Client: The target is a phage protein from Vibrio, possibly just one domain of it, and the binder is a 94-residue minibinder.

Target: MITPSFRQLVHQQFMDLHQAAAFFHVQPVTVKRWLNGTIPVNPMAEKLLNIKARGYLPLDVRWDGFRVHEERATLITPERREFSPKELLSFAYWRDEYRQLIELHGHIEQPKYYPPKENLMPFSG

Starting binder: MSKKEKRRRRMRRRRIARLITNIAEAVMEAIENADGDDEDEDQLEYKIGRAEFFKEQLEELLSEEDVTDDEKKMLKFQLKIVKILLRKLRKKMQ

Modelled complex:
């Protein structure tokens, strides 16, 4: 099978019926009826489940292998490295700092020390 | 080894790892609930269906070409575990 079924995704994502019901914001009996085919699966629930199964990231080849870890609040890369939102927010700052150093010193030839913070923060103390 | 084949093997290993983790969690939960009969019928039915899903996934992986001998041994071991889990859950349903 090329694409997992709704039933397969539910069993992949949830340990028990109540966990699934809470995720969909429905009664457990509703999930049971979806799983046994008594009623058709709500299309919005199916879309929501697929979003969860993809790790809350767009269906786009550039995101292939990436996932968001819900409990740890991290972005997981295809190589299983994890980055917190705080780390991601600081990336642009560190990239700008690196670029400034390259412009001043040439990255490979950069000296051991860094310009004093006094120029950026007039008071150190 | 082609980039496509290397990626396919990596994805299979990740799929197997996730499946083993899910099976282990289900087994640990079943052990913790060994003498409980306060679990309702709908929960037991769900867990049986989930264990059947594990069995199906393991059988699919075993049927794939390029399964290594080491992978085959591990998948067969997991399949034995899932069959025991199914037997215990089905007995609780009765």
């Amino acid at each position: 099978m090329i694409t997992p079924s709704f039933r397969q995704l539910v069993h992949q994502q949830f340990m028990d019926l109540h966990q699934a019901a809470a995720f969909f914001h429905v009664q457990p009996v509703t999930v049971k009826r979806w799983l046994n085919g008594t009623i058709p699966v709500n299309p919005m629930a199916e879309k929501l489940l697929n979003i969860k199964a993809r790790g809350y990231l767009p269906l786009d080849v550039r995101w292939d292998g990436f996932r968001v870890h819900e409990e740890r609040a991290t972005l997981i890369t295809p190589e299983r490295r994890e980055f917190s939102p705080k780390e991601l927010l600081s990336f642009a700052y560190w990239r700008d700092e690196y670029r400034q150093l390259i412009e001043l010193h040439g990255h490979i030839e950069q000296p051991k020390y860094y310009p004093p913070k006094e120029n950026l923060m007039p008071f150190s103390g | 080894m082609s980039k496509k084949e290397k990626r396919r093997r990596r994805m299979r290993r990740r799929r197997i790892a996730r499946l083993i983790t899910n099976i282990a969690e289900a087994v640990m939960e079943a052990i913790e609930n060994a003498d409980g009969d306060d679990e309702d019928e709908d929960q037991l039915e769900y867990k049986i269906g989930r264990a059947e899903f594990f069995k199906e996934q393991l059988e699919e992986l075993l049927s794939e070409e390029d399964v290594t001998d080491d992978e085959k041994k591990m998948l067969k071991f997991q399949l034995k575990i899932v069959k025991i889990l199914l037997r215990k859950l089905r007995k609780k349903m009765q």

What is the site like?

Consultant: It centres on the target's helical Q8, H11 and Q12 and the adjoining F14 to L17, with K32 and L35 alongside. The binder's second helix supplies most of the initial contacts. All structures and binding effects here are computed estimates, untested by experiment.

Client: Changes are always in the binder, and the starting design is the current lead. Is the R14Q, D42S, Y46F, F53E mutant a poorer binder?

Consultant: Yes, it is predicted to be far poorer, with no reliable pose. In the lead, R14 hydrogen-bonds to the target's P78 backbone, D42 pairs with its K32, Y46 bonds to its V10 and F14 backbones, and F53 rests against its Q8, H11 and Q12. With all four disturbed, no single cause emerges.

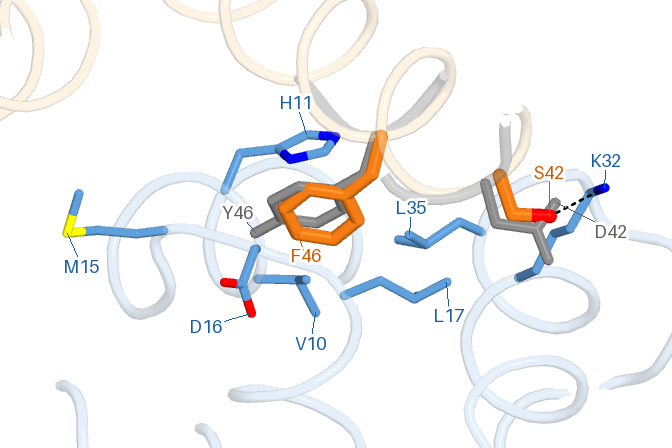
Y46F and D42S near target V10, H11, L17 and K32, with old side chains gray, new ones orange and target residues blue. Here and below, any dashes link polar atoms that lie close in one sampled model; the text follows the consensus of the predictions, so the two can differ.

Client: How would you describe the impact of N22W, D42G, Q43Y and F53W?

Consultant: Strongly negative in the prediction, and the placement is uncertain. N22 and Q43 originally bond to the backbones of target Q12 and L17. Three larger aromatics may crowd the interface, while glycine forfeits the salt bridge to target K32.

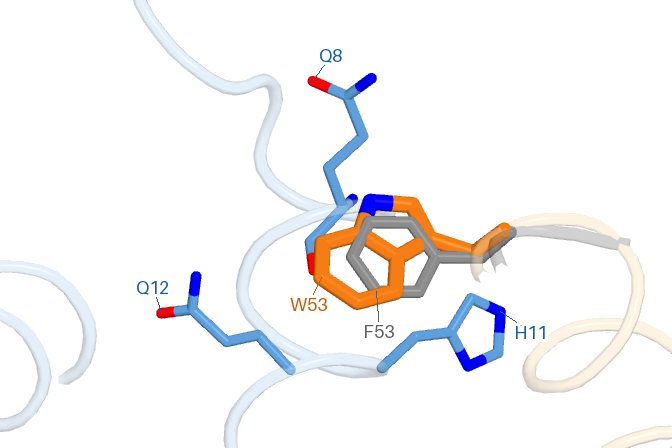
F53W laid onto the lead's pose, beside target Q8, H11 and Q12.

Client: How does binding shift, if at all, with Q43Y, Y46F, F53D and Q57S?

Consultant: Predicted binding shifts sharply downward, leaving no dependable complex. Q57 only grazes target Q8, but the others are established contacts along helix 2. Losing Y46's hydroxyl or putting charge where F53 packs could each contribute.

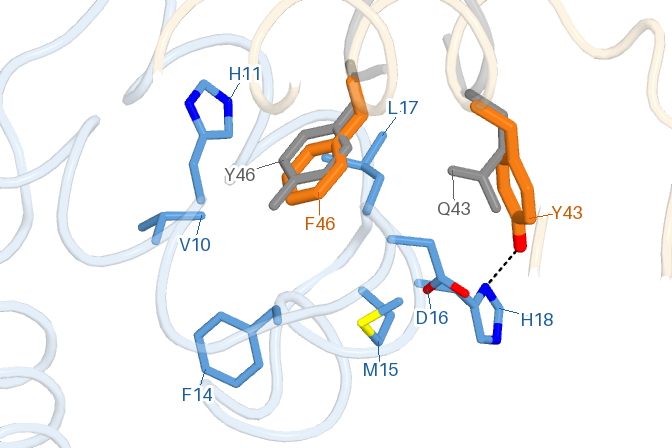
Y46F and Q43Y near target V10, H11 and F14 to H18.

Client: Characterise the outcome of A17T, R18K, D42S and E56S.

Consultant: Impaired binding is predicted. K18 gains a hydrogen bond to target Q12 but, like the arginine, sits near the positive target R67. Positions 17 and 56 contribute little either way. S42 reduces the salt bridge with target K32 to a hydrogen bond, a plausible but unisolated cost.

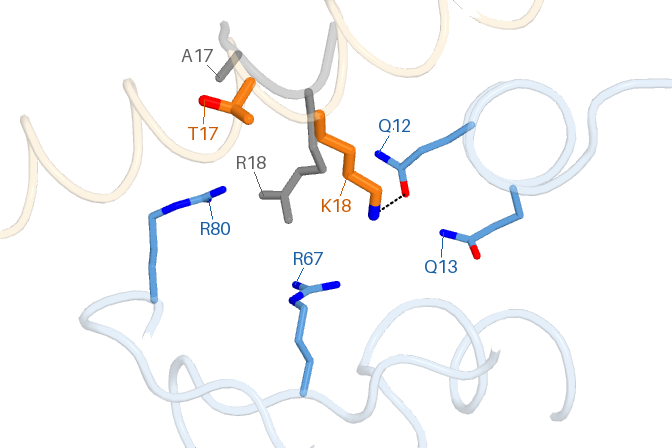
R18K and A17T with target Q12, Q13, R67 and R80.

Client: Tell me whether R50E leaves binding better or worse.

Consultant: Far worse, as modelled, with no credible pose. R50, on helix 2, lies against target H11 and hydrogen-bonds to the backbones of H11 and F14. Arginine can donate to backbone carbonyls, whereas glutamate is shorter and would probably repel them.

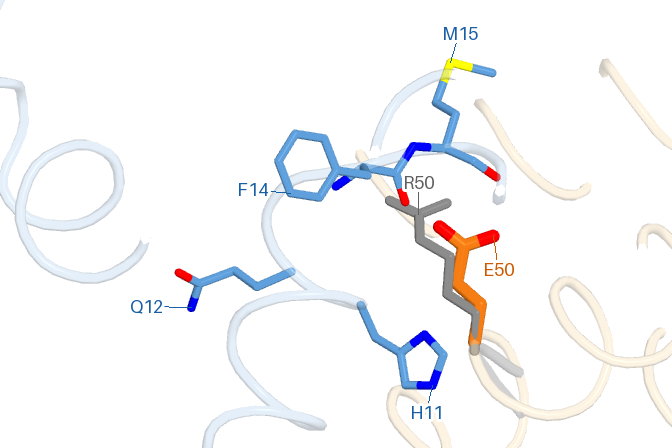
R50E laid onto the lead's pose, near target H11, Q12, F14 and M15.

Client: If R18K, E25I, R50E and E56D were the only differences from the current lead, would binding remain the same?

Consultant: No, it is expected to fall steeply, again without a settled pose. The other three positions have little target contact in the lead, and R50E alone is enough for such a loss.

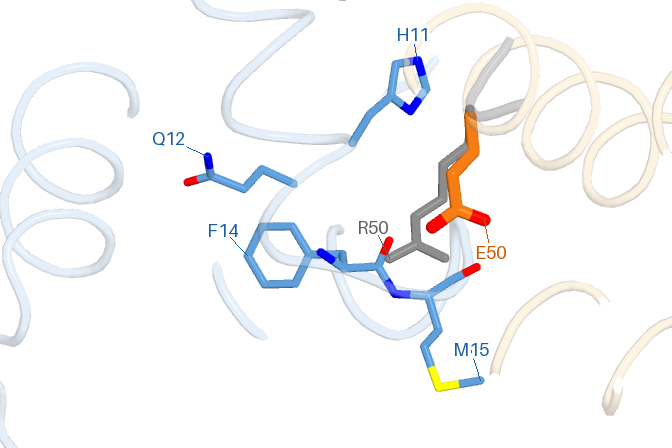
R50E from this combination, laid onto the lead's pose by target H11, Q12, F14 and M15.

Client: Is the Q43L, E45D, Y46H, E60Y mutant a poorer binder?

Consultant: Yes, much poorer by prediction, and it cannot be placed confidently. Leucine cannot reproduce Q43's side-chain hydrogen bonding, aspartate shortens E45's reach to target K32, and histidine offers less surface than Y46. E60 has no stable contact to lose. The causes remain entangled.

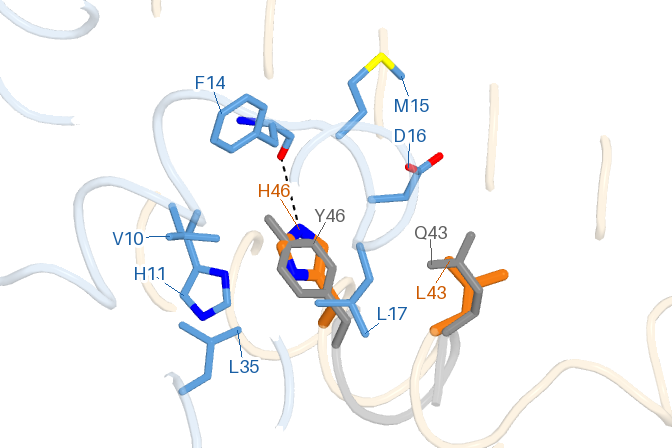
Y46H and Q43L near target V10, H11, L17 and L35.

Client: What is the impact of Y46I?

Consultant: Very negative, the modelling suggests, with no trustworthy pose. Besides its backbone hydrogen bonds, Y46 nestles among target V10, H11, D16, L17 and L35. Isoleucine is hydrophobic too, but short and branched, so it probably cannot fill the space a flat ring does.

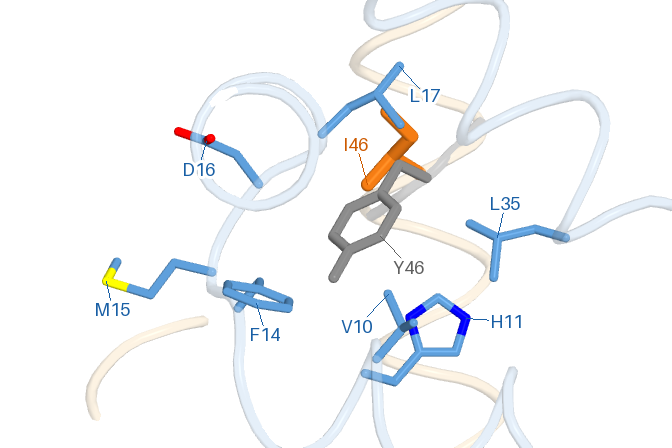
Y46I laid onto the lead's pose, among target V10, H11, L17 and L35.

Client: Does binding shift with Q43M?

Consultant: Predicted binding hardly shifts. Methionine gives up the hydrogen bond to target L17's backbone and the contact with D16, but packs against L17 and H18. Nonpolar contact may make up the difference.

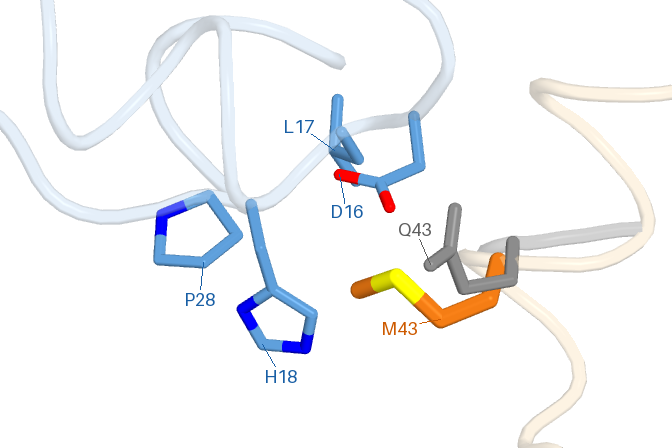
Q43M beside target D16, L17, H18 and P28.

Client: Characterise the outcome of E25T, E45D, E56K and Q57E.

Consultant: Essentially unchanged binding is predicted. Positions 25 and 57 still just brush target M15 and Q8, and 56 stays clear. D45 loses its salt bridge to target K32, so that pairing appears dispensable.

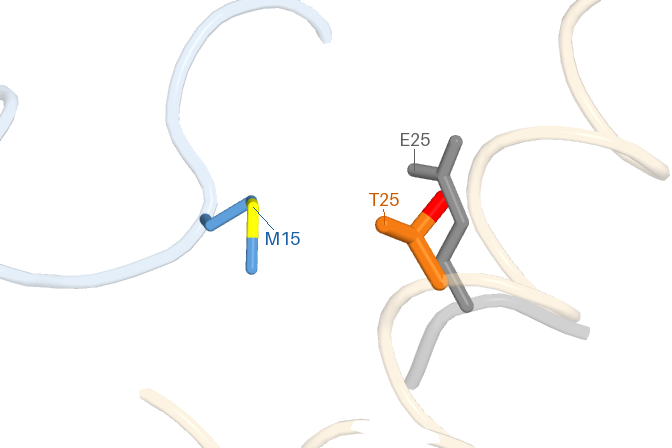
E25T beside target M15.

Client: Does G49D leave binding better or worse?

Consultant: Better, in the prediction. G49, on helix 2, scarcely reaches target H11. Aspartate packs against and hydrogen-bonds to H11, and forms a salt bridge and a backbone hydrogen bond with target R7. An acid seems to suit this gap beside a basic residue and a histidine, although Q43 loses contact with target H18. This mutant becomes the current lead.

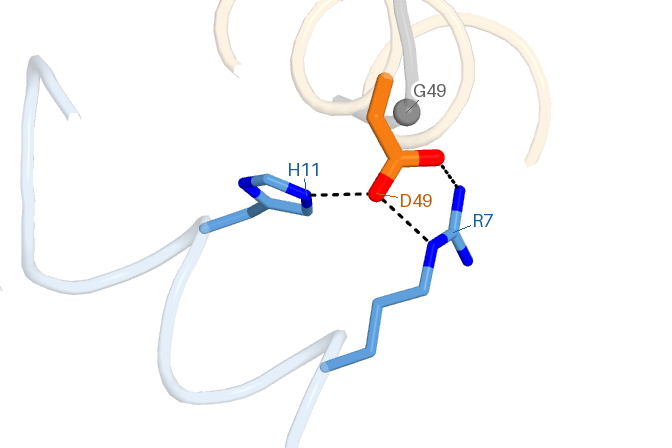
G49D with target R7 and H11.

Client: With E60Q as the only difference, would binding remain the same?

Consultant: Yes, it is expected to stay about level. Neither side chain holds a steady target contact. The pose moves and the binder's R7 loses its salt bridge to target D64, at no evident cost.

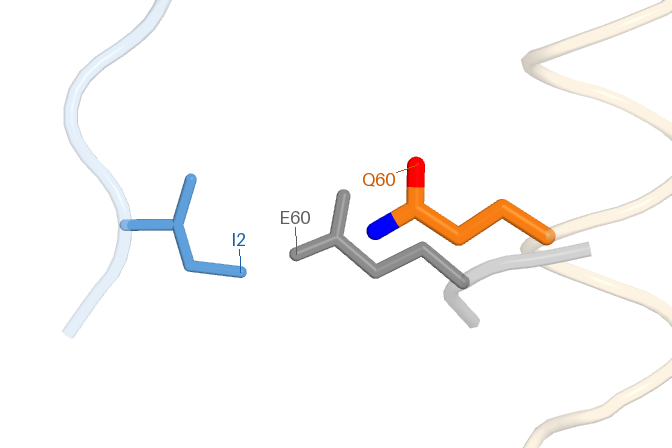
E60Q near target I2.

Client: Is the E29Q, Y46F, K47V, F53A mutant a poorer binder?

Consultant: Yes, far poorer as computed. F46 keeps its packing but loses its hydrogen bonds. Q29 leaves target M15, V47 loses a faint contact with D16, and A53 touches R7 instead of Q8, H11 and Q12. The pose moves, and D49's backbone bond to target R7 goes too. The losses may add up.

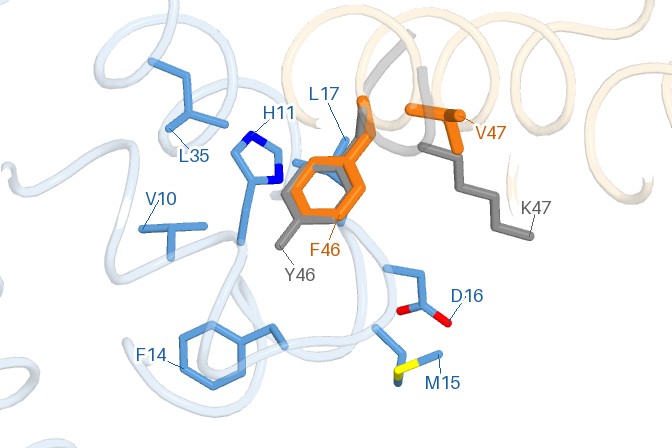
Y46F and K47V near target V10, H11, M15, D16 and L35.

Client: How would you describe the impact of Q57M?

Consultant: Negligible, the prediction suggests. Like glutamine, methionine only skims target Q8, so in this pose it apparently has little to pack against.

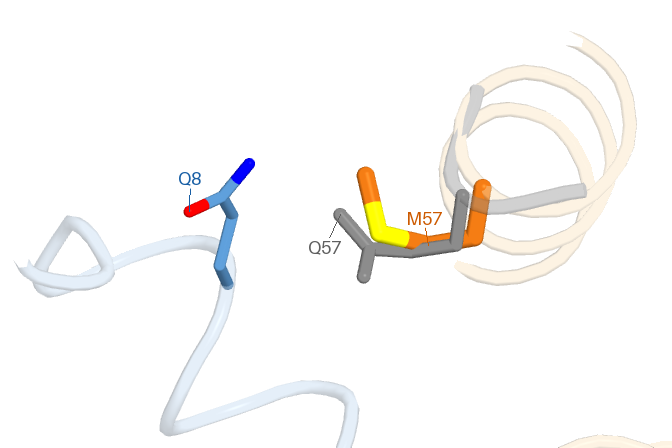
Q57M beside target Q8.

Client: How does binding shift with E29Q, Y46F, K73R and M74L?

Consultant: It shows no real predicted shift. Q29 swaps packing on target M15 for a hydrogen bond to D16, while 73 and 74, on helix 3, stay off the target. F46 again keeps the ring's contacts without the hydrogen bonds. The ring therefore seems more important than the hydroxyl, and Y46F need not explain the earlier losses.

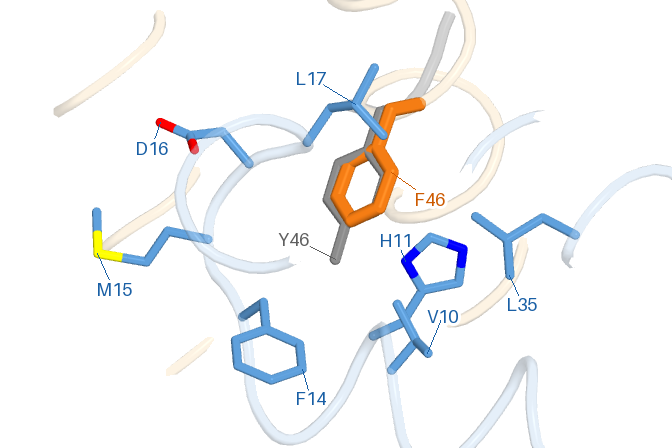
Y46F among target V10, H11, D16, L17 and L35.

Client: Characterise the outcome of Q43N, F53A, Q57M and E60Q.

Consultant: Improved binding is predicted, in a shifted pose. N43 keeps the bond to target L17's backbone, and A53 touches only H11. M57 now packs against target I2, P4 and Q8, and Q60 hydrogen-bonds to Q8. The binder's L19 and F54 reach target P4 and H11, and its R18 pairs with target D64, although N22 loses its bond to target Q12.

Q57M and E60Q are each neutral alone, so perhaps the smaller residue at 53 lets the helix settle where they become useful. F53A also appears in a much weaker mutant, however, and the credit belongs to the set. All four are carried into the current lead.

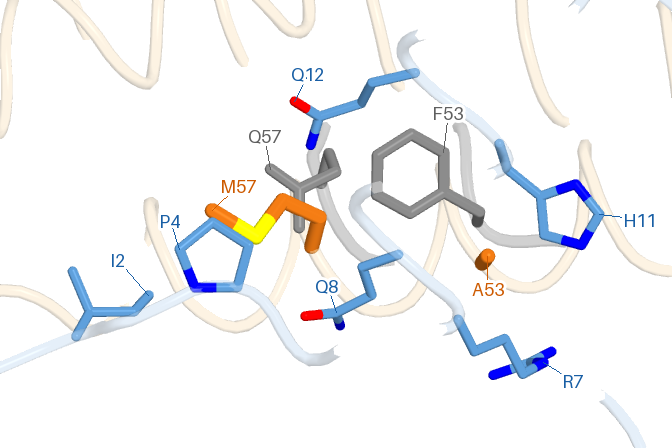
F53A and Q57M with target I2, P4, R7, Q8, H11 and Q12.

Client: Do E25W, K47L, D49H and E56W leave binding better or worse?

Consultant: Far worse, as predicted. In this lead, E25 pairs with target R67, and D49 and E56 both pair with target R7. The tryptophans make no stable contact, and H49 only brushes target R7 and H11. L47 gains packing on target D16, which probably cannot offset three lost salt bridges.

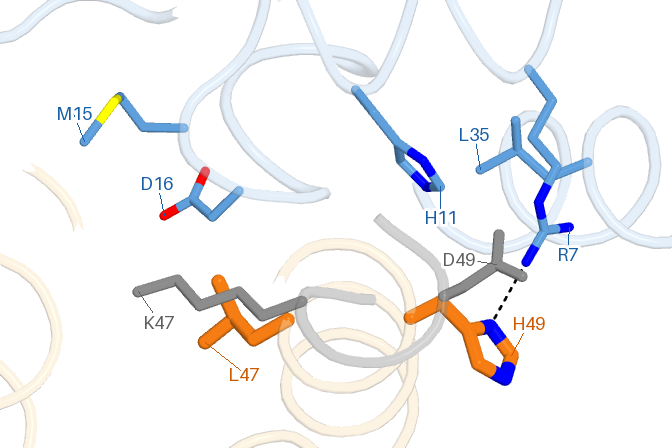
D49H and K47L near target R7, H11, M15, D16 and L35.

Client: Would binding remain the same with E45D, R50I, E52G and L61F?

Consultant: No, it is expected to drop greatly, with no convincing pose. E45 and E52 are marginal contacts, and L61 packs against target I2. Isoleucine cannot make R50's bonds to the target backbone, making it the likeliest cause, though glycine may also loosen the helix.

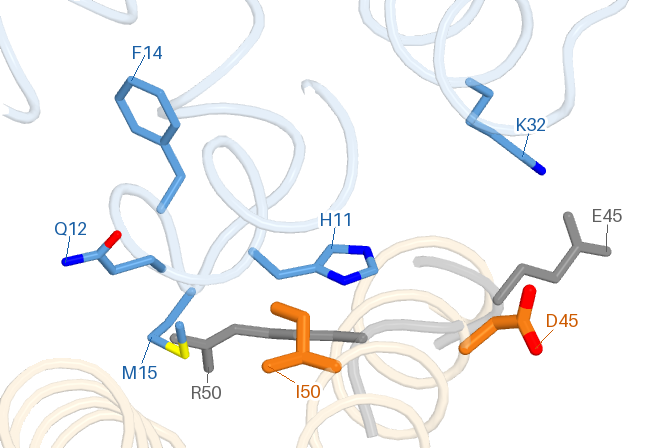
R50I and E45D near target H11, Q12, F14, M15 and K32.

Client: Which design is best overall?

Consultant: The one carrying Q43N, G49D, F53A, Q57M and E60Q. It is predicted to bind far better than the start, with a confidently modelled interface.

Final binder: MSKKEKRRRRMRRRRIARLITNIAEAVMEAIENADGDDEDEDNLEYKIDRAEAFKEMLEQLLSEEDVTDDEKKMLKFQLKIVKILLRKLRKKMQ

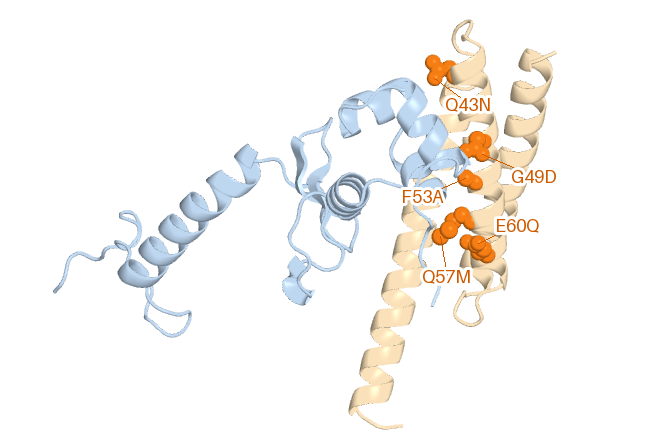
The final complex, with the target pale blue, the binder pale orange and the changed side chains as orange spheres.

Client: What does this target want from a binder?

Consultant: The predictions favor a helix built around target H11: an aromatic ring at 46, aspartate at 49 to engage target R7 and H11, and arginine at 50 to bond to the target backbone. Asparagine at 43, alanine at 53, methionine at 57 and glutamine at 60 are favored as a group, extending the interface toward target I2, P4 and Q8.

Acids at 25, 42 and 56, facing target R67, K32 and R7, look worth keeping, though their evidence comes from combined changes. The predictions argue against a short, branched residue at 46, against replacing R50, especially with an acid, and against stripping away the acids around target R7.